Design review: a nanobody against a carrier domain protein

The target is a carrier domain-containing protein from the Microgenomates group, and the chain modelled may be only one domain of it.

Target sequence: MDRQDILKTIQTVCSETIGIDPKEITPHADLRDDLGLSLPDIANILTNLQAPLHLVIPKEQVKSLLVDMVTVEDIITFVEDELVMS

Starting nanobody: QVQLVETGGGLVQAGGSLRLSCAASGNISSIAAYGWFRQAPGKQRELVAAIINGWLELYADSVKGRFTISRDNTKGSVYLQMNSLKPEDTAVYYCAAETESRGGPAQSYWGRGTQVTVSS

Structure prediction before any mutation:
Amino acid sequence: MDRQDILKTIQTVCSETIGIDPKEITPHADLRDDLGLSLPDIANILTNLQAPLHLVIPKEQVKSLLVDMVTVEDIITFVEDELVMS
Amino acid sequence: QVQLVETGGGLVQAGGSLRLSCAASGNISSIAAYGWFRQAPGKQRELVAAIINGWLELYADSVKGRFTISRDNTKGSVYLQMNSLKPEDTAVYYCAAETESRGGPAQSYWGRGTQVTVSS
């Protein structure tokens, strides 16, 4: 699964979870300032990424990700890293 | 629709402790997360601690083991217990409250902030 496929999956999950336009979801977009996502929203998106990406994200890892993630690029990088390790 | 008022800031020596309080009022039933953010002069505002849906507590690495977030559901108050304070903790501390998105951007509410100054 390449970076563009990952981005499309993120766009789909965000649209289905939150209802924002997938076109707004670009790698540079700030999750909070550009997309208007709250911490609960980001947690829900991470949870909903698990099935389509065949990932399991433990609760403690969700906590760490919520502290560190700023942009869509950060989500893409996390997914790339997890897929390499599987 | 939601008002947040921080108290408990002040001047303290390094190694000391402070307890910040945040009183939330208004239509608080829709709030899904409470958090504490801080901003030092010349720096970007950063997340310090948050409690999401009353059970998911998270902390910035710089404060783990020293700071504790808690919530009194009966009073609608959120607290930040700050122990082993360092000069690097000097900042304006903001209470924040957030809703979940429901077909549009989430709502965020912010207090006016309270100054915490840690002298060496």
């Amino acid at each position: 699964m390449d970076r563009q496929d990952i981005l499309k999956t993120i766009q789909t999950v965000c649209s289905e979870t939150i209802g924002i336009d997938p076109k707004e979801i670009t790698p540079h977009a700030d999750l909070r300032d550009d997309l208007g996502l709250s911490l609960p929203d980001i947690a829900n998106i991470l949870t909903n990424l698990q099935a389509p990406l065949h990932l399991v994200i433990p609760k403690e890892q969700v906590k760490s990700l919520l502290v560190d993630m700023v942009t869509v690029e950060d989500i893409i990088t996390f997914v790339e890293d997890e897929l390499v390790m599987s | 629709q939601v008002q947040l008022v921080e108290t408990g800031g002040g001047l303290v020596q390094a190694g000391g402790s402070l307890r910040l309080s945040c009183a939330a009022s208004g239509n608080i039933s829709s709030i899904a997360a409470y958090g504490w953010f801080r901003q030092a002069p010349g720096k970007q505002r950063e997340l310090v601690a948050a409690i999401i849906n009353g059970w998911l507590e998270l902390y910035a690495d710089s404060v783990k083991g020293r700071f504790t977030i808690s919530r009194d559901n009966t009073k609608g108050s959120v607290y930040l217990q700050m122990n082993s304070l360092k000069p690097e903790d000097t900042a304006v501390y903001y209470c924040a409250a957030e809703t979940e998105s429901r077909g549009g951007p989430a709502q965020s509410y912010w207090g006016r902030g309270t100054q915490v100054t840690v002298s060496s």

Nobody has measured binding here; the structures and the effects of every edit described below are computed by a structure prediction model.

The first mutant carried E98K, in CDR3 of the binder. Should the binder carry E98K, its affinity for the target is predicted to fall. The edit swaps an acidic side chain for a basic one, a full reversal of charge. Neither the starting design nor the mutant was placed on the target with any confidence, so there are no reliable contacts to compare, and the reason for the drop stays open. E98 was kept.

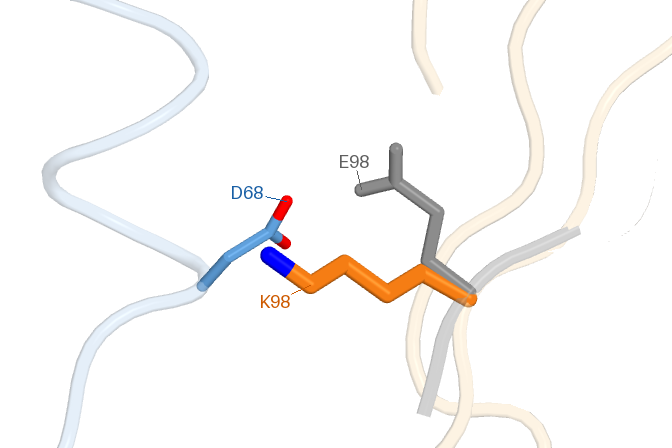
E98K with the old binder laid onto the new pose, the old side chain in gray, the new one in orange and target residue D68 in blue. Dashes in these pictures mark polar contacts in a single prediction; only those that persist from model to model count as bonds in the text.

The second mutant carried L56Y, in CDR2. Should L56Y be adopted, the target is predicted to be held more tightly. L56 had no dependable placement in the parent. Y56 lay against K59 and K63, two lysines on one of the target's helices. A likely reason is that the broad aromatic ring covers the long lysine side chains better than leucine does. Y56 was carried forward into the new parent.

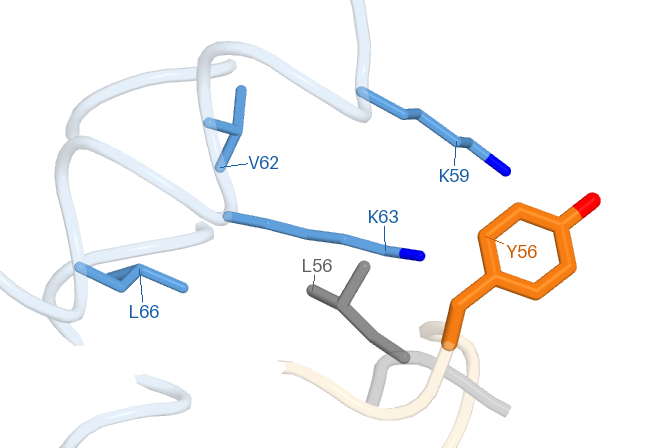
L56Y beside target residues K59, V62, K63 and L66.

The third mutant carried S101P, in CDR3. In silico, S101P should lower affinity for the target, and by a large margin. In the parent, S101 held the target's D41 twice, with a hydrogen bond from its backbone and another from its side chain. With P101 the model no longer settled on a trustworthy pose. Proline has no hydroxyl and stiffens the chain, which probably cost both bonds. The parent kept S101.

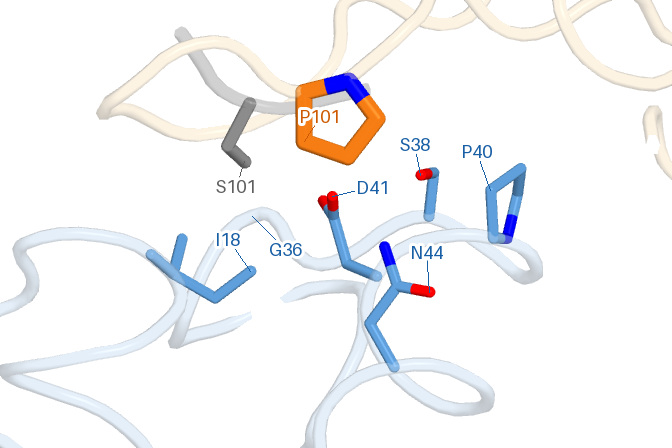
S101P laid onto the earlier design's pose, with target residues I18, G36, S38, P40, D41 and N44.

The fourth mutant carried I52V, in CDR2. Should the binder carry I52V, its affinity for the target is expected to rise. I52 had rested on P40 of the target; V52 rested on both L39 and P40. Nearby, the binder's N53 gained packing on P40 and a hydrogen bond to N44, and Y56 gained contact with A43. In exchange, W55 came away from A43 and E100 from P40. Valine is one carbon smaller than isoleucine, and that may have let the loop settle closer. V52 joined Y56 in the parent.

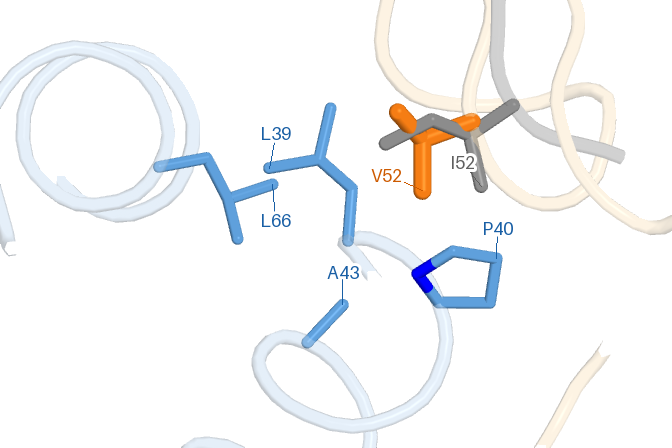
I52V beside target residues L39, P40, A43 and L66.

The fifth mutant carried two edits, N53I in CDR2 and P105T in CDR3. Should N53I and P105T be adopted together, the target is predicted to be held far more weakly. N53 had packed on P40 and hydrogen-bonded to N44, while P105 had only brushed G36. The mutant had no dependable pose. Isoleucine cannot replace asparagine's hydrogen bond, which may be part of the reason, but this pair cannot show how much each edit cost. Both were dropped.

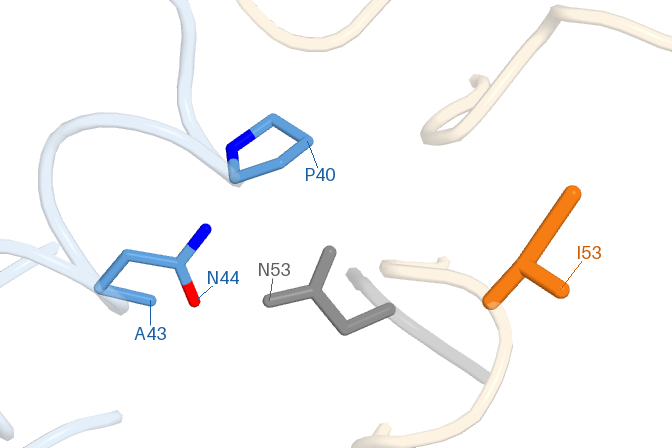
N53I beside target residues P40, A43 and N44.

The sixth mutant carried N53A alone. In silico, N53A should lower affinity for the target. The parent's N53 contacts, packing on P40 and the bond to N44, both vanished, and A53 kept no lasting contact with the target. The effect spread: W55 lost its backbone hydrogen bond to K59, and Y56 lost A43 and V62. New contacts from the binder's framework, F37 on R32 and L47 on L39 and V67, did not make up for this in the prediction. Alanine is small and nonpolar, so the likeliest loss is the polar group that met N44. N53 stayed.

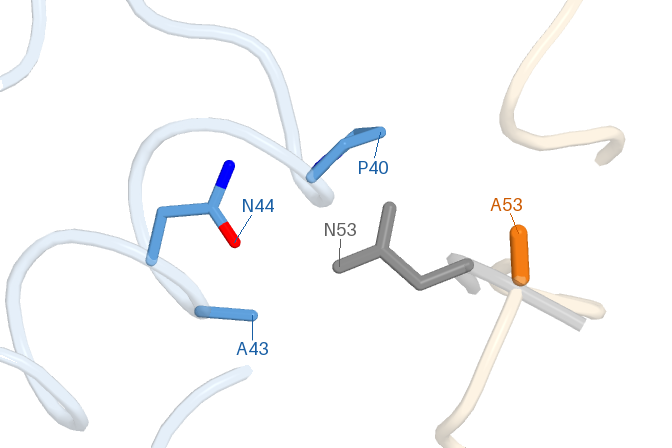
N53A beside target residues P40, A43 and N44.

The seventh mutant carried L58I, in CDR2. Should the binder carry L58I, its affinity for the target is predicted to rise. Leucine and isoleucine are the same size and equally greasy, and both packed on K63, L66 and V67 of the target. The only listed change was a loss, the hydrogen bond from the side chain of S101 to the backbone of G36. The contacts therefore do not explain the gain; a better fit of the branched side chain is possible, but unproven. I58 was carried forward.

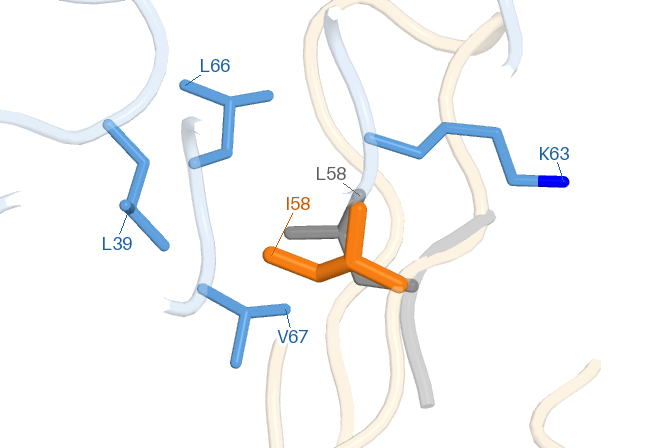
L58I beside target residues L39, K63, L66 and V67.

The eighth mutant carried Y56W in CDR2 and E100S in CDR3. Should Y56W and E100S be adopted together, the target is expected to be held far more weakly. By now the parent's Y56 touched A43, K59, V62, K63 and L66, and E100 hydrogen-bonded to N44. The mutant lost any confident placement. Tryptophan is bulkier than tyrosine and serine is shorter than glutamate, so either edit could have upset the fit, and the pair does not say which did. Neither was kept.

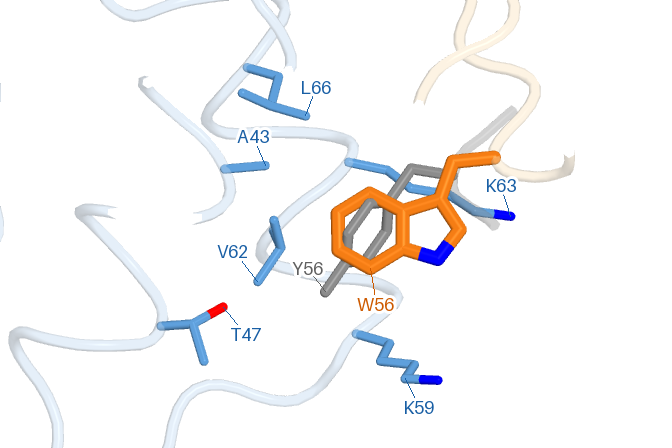
Y56W beside target residues A43, T47, K59, V62, K63 and L66.

The ninth mutant carried Y56L alone, which put back the residue found there at the start. In silico, Y56L should greatly lower affinity for the target. L56 still lay on K59 and K63 but gave up A43, V62 and L66. N53 also came off P40, and W55 lost its backbone hydrogen bond to K59. Leucine has no aromatic ring and is smaller, which fits the narrower footprint. Y56 stayed in the parent.

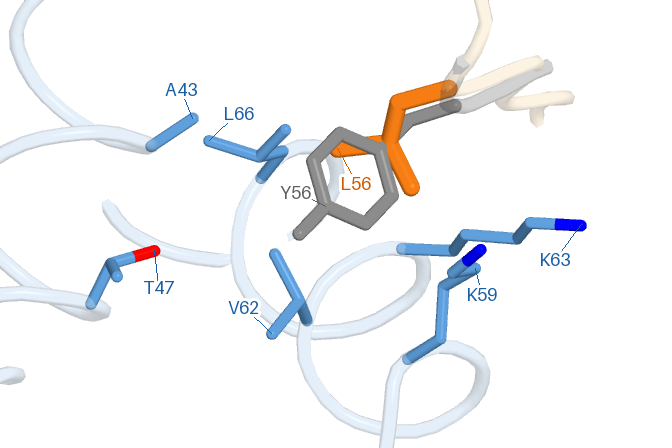
Y56L beside target residues A43, T47, K59, V62, K63 and L66.

The tenth mutant carried E100G, in CDR3. Should the binder carry E100G, its affinity for the target is predicted to fall. E100 had made a hydrogen bond to N44. G100 only grazed S38, P40 and D41. Glycine has no side chain with which to make that bond, and this is probably what was missed. E100 was retained.

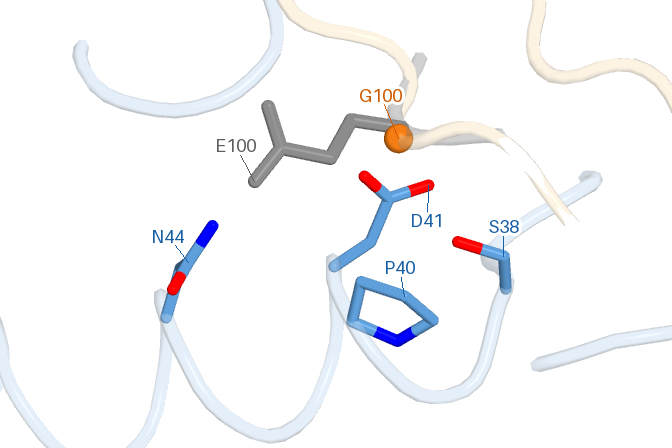
E100G beside target residues S38, P40, D41 and N44.

The eleventh mutant paired I58L in CDR2 with the same E100G. Should I58L and E100G be adopted together, the target is predicted to be held far more weakly. L58 packed on the same K63, L66 and V67 as I58 had, while G100 again lost the bond to N44 and V52 drew away from L66. E100G alone, on this same parent, had a smaller predicted cost, so going back to leucine seems to have added to the damage. That agrees with the gain predicted for L58I, although the residue's own contacts again give no reason. The parent was unchanged.

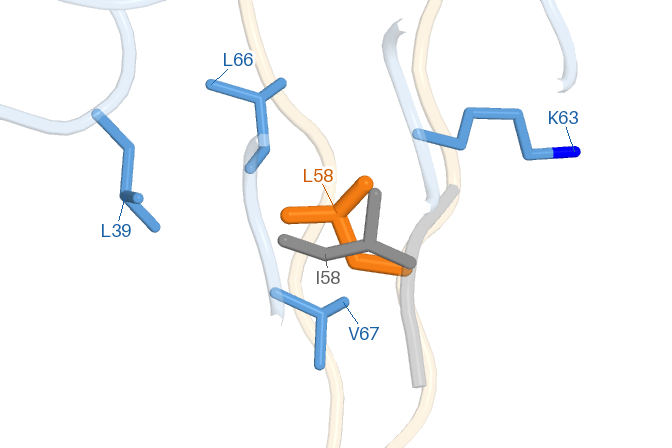
I58L beside target residues L39, K63, L66 and V67.

The twelfth mutant carried W55Y in CDR2 and A106H in CDR3. In silico, W55Y and A106H together should raise affinity for the target. Y55 did what W55 had done, packing on K59 and holding it with a backbone hydrogen bond. At 106 the packing on S38 remained, but the hydrogen bond to the backbone of G36 now came from the histidine side chain instead of the binder's backbone. Histidine brings a polar ring that alanine lacks, which may have helped. No mutant separates the two edits, so the gain belongs to the pair. Both were carried forward.

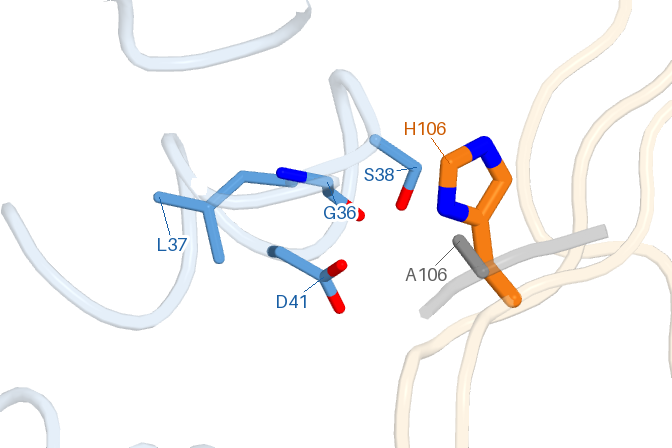
A106H beside target residues G36, L37, S38 and D41.

The thirteenth mutant carried A32P, in CDR1. Should the binder carry A32P, its affinity for the target is predicted to hold steady. Both A32 and P32 packed on P40. Elsewhere the S101 side chain gained a hydrogen bond to the backbone of G36, while N53 lost its packing on P40. Both residues are small and nonpolar, which probably explains why the swap mattered so little. With no clear gain, A32 stayed.

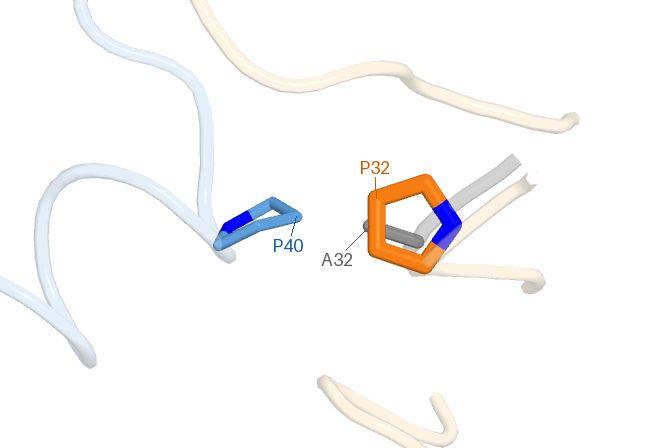
A32P beside target residue P40.

The fourteenth mutant carried V52Y in CDR2 and R102N in CDR3. Should V52Y and R102N be adopted together, the target is expected to be held far more weakly. V52 had packed on L39, P40 and L66, whereas R102 had no lasting contact to lose. The mutant found no dependable pose. Tyrosine is much larger than valine and may not fit between those three residues, though R102N cannot be cleared of blame. Both edits were dropped.

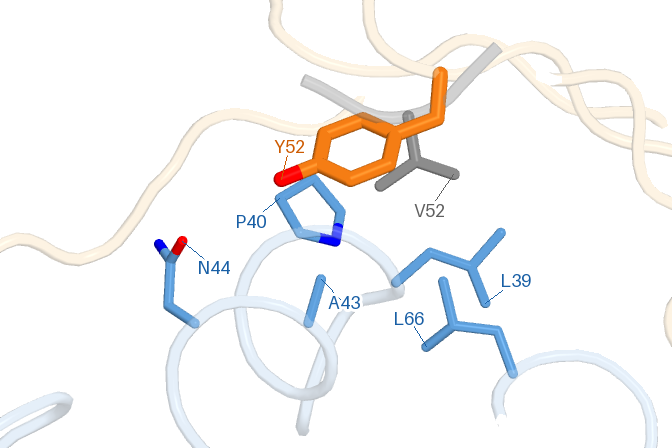
V52Y beside target residues L39, P40, A43, N44 and L66.

The fifteenth mutant carried S101G, in CDR3. In silico, S101G should lower affinity for the target. S101 had held D41 by backbone and side chain alike; G101 kept the backbone hydrogen bond and lost the other. The missing hydroxyl is the probable cause. S101P, which had cost far more in the prediction, had lost both bonds. S101 remained.

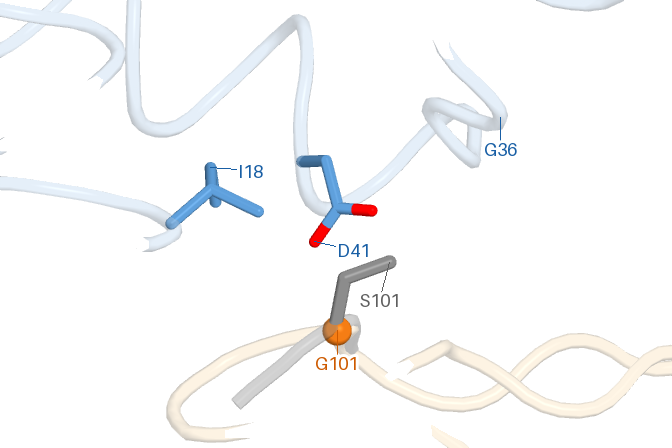
S101G beside target residues I18, G36 and D41.

The sixteenth mutant carried Y56L again, this time on the parent with Y55 and H106. Should the binder carry Y56L, its affinity for the target is predicted to fall. L56 kept K59, V62 and K63 but lost A43 and L66. Two backbone hydrogen bonds went as well, Y55 to K59 and E57 to K63. Leucine's smaller, ringless side chain again seems to cover less of the helix. The predicted loss was plain, though not as large as on the earlier parent. Y56 stayed.

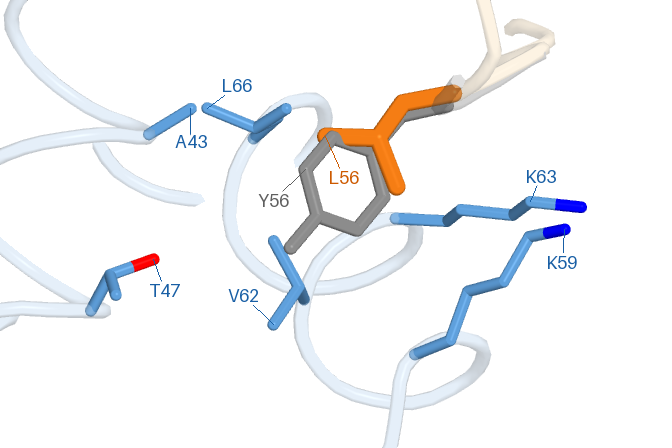
Y56L on the later parent, beside target residues A43, T47, K59, V62, K63 and L66.

The seventeenth mutant carried E57I, in CDR2. Should E57I be adopted, the target is predicted to be held more weakly. E57 had held K63 through a backbone hydrogen bond; I57 merely skimmed K63, and Y55 lost its own backbone bond to K59. Every residue has a backbone, so the loss more likely reflects a shift in the loop than a missing chemical group. E57 was kept.

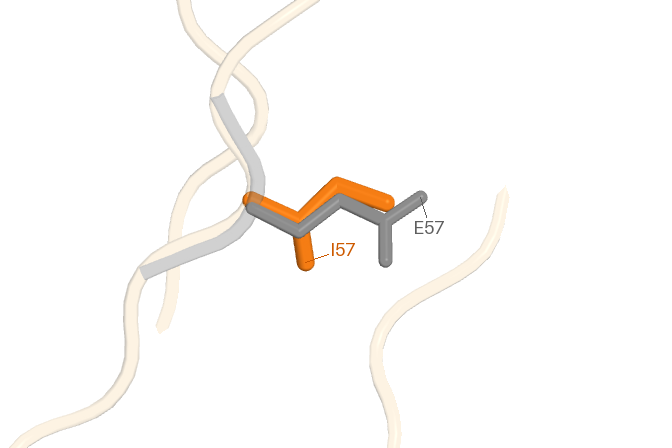
E57I, with no target residue close enough to be drawn.

The eighteenth mutant carried Y56F in CDR2 and E98W in CDR3. In silico, Y56F and E98W together should lower affinity for the target by a large margin. Y56 had its five contacts, on A43, K59, V62, K63 and L66. E98 formed a salt bridge with R32, packed on S38 and hydrogen-bonded through its side chain to the backbone of L39. The mutant had no reliable pose. Tryptophan carries no charge to pair with R32, a plausible cause, but losing tyrosine's hydroxyl may have counted too, and the pair does not separate them. The parent stood.

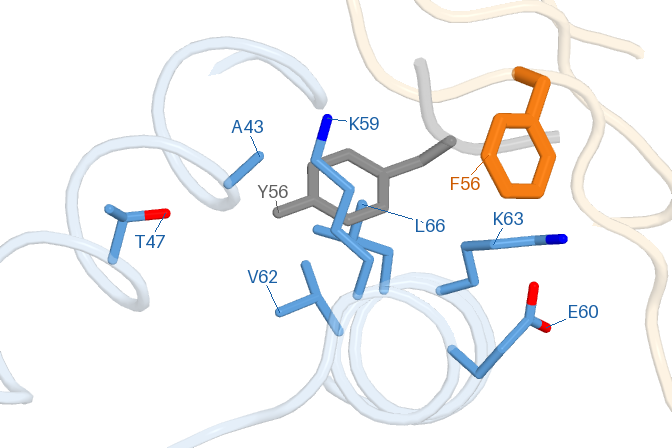
Y56F beside target residues A43, T47, K59, E60, V62, K63 and L66.

The best design overall was therefore the parent reached with W55Y and A106H. It differs from the start by I52V, W55Y, L56Y, L58I and A106H, is predicted to bind far more strongly than the start, and has a confident modelled pose.

Best design: QVQLVETGGGLVQAGGSLRLSCAASGNISSIAAYGWFRQAPGKQRELVAAIVNGYYEIYADSVKGRFTISRDNTKGSVYLQMNSLKPEDTAVYYCAAETESRGGPHQSYWGRGTQVTVSS

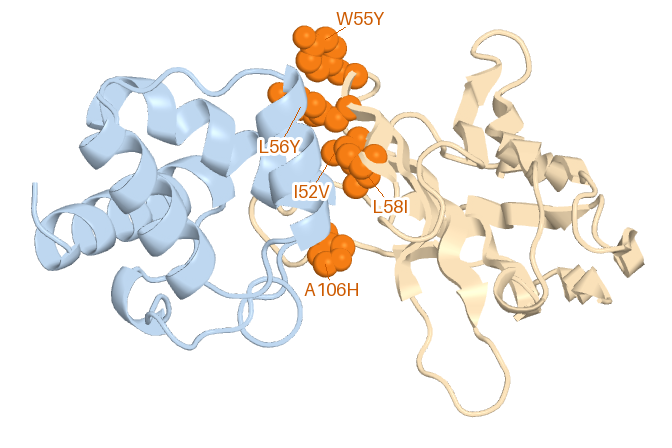
The whole complex, with the target in pale blue, the binder in pale orange and the side chains that differ from the start as orange spheres.

What the predictions favor is a binder that lays CDR2 along the target helix bearing K59, V62, K63, L66 and V67, and sets CDR3 against R32, the stretch from G36 to L39, and D41 and N44.

In CDR2, position 56 favors tyrosine. Leucine was predicted to be weaker on two parents, while tryptophan and phenylalanine failed only alongside other edits and remain unsettled. Position 52 favors a small greasy residue against L39, P40 and L66: valine was preferred to isoleucine, and tyrosine did badly in a pair. Position 53 favors asparagine, which can bond to N44; alanine was predicted to cost affinity, and isoleucine did so in a pair. Position 58 favors isoleucine over leucine, for reasons the contacts do not show. Position 57 is best left as glutamate, since isoleucine there went with the loss of backbone bonds to K59 and K63.

In CDR3, S101 is worth protecting: glycine gave up one bond to D41 and proline both. E100 favors a side chain that can reach N44, which glycine cannot. E98 suits the positive charge of R32, and both replacements were predicted to be worse, though one had no confident pose to explain it and the other came with a second edit. Y55 and H106 are favored as a pair, with their separate shares unknown.

In CDR1, position 32 accepts alanine or proline against P40. One spot remains untested: D61, in the binder's framework, sits near the target's D68, and two negative charges so close may repel. Above all, the predictions advise against trading polar side chains that meet D41 or N44 for ones that cannot hydrogen-bond, and against shrinking the aromatic residue at 56.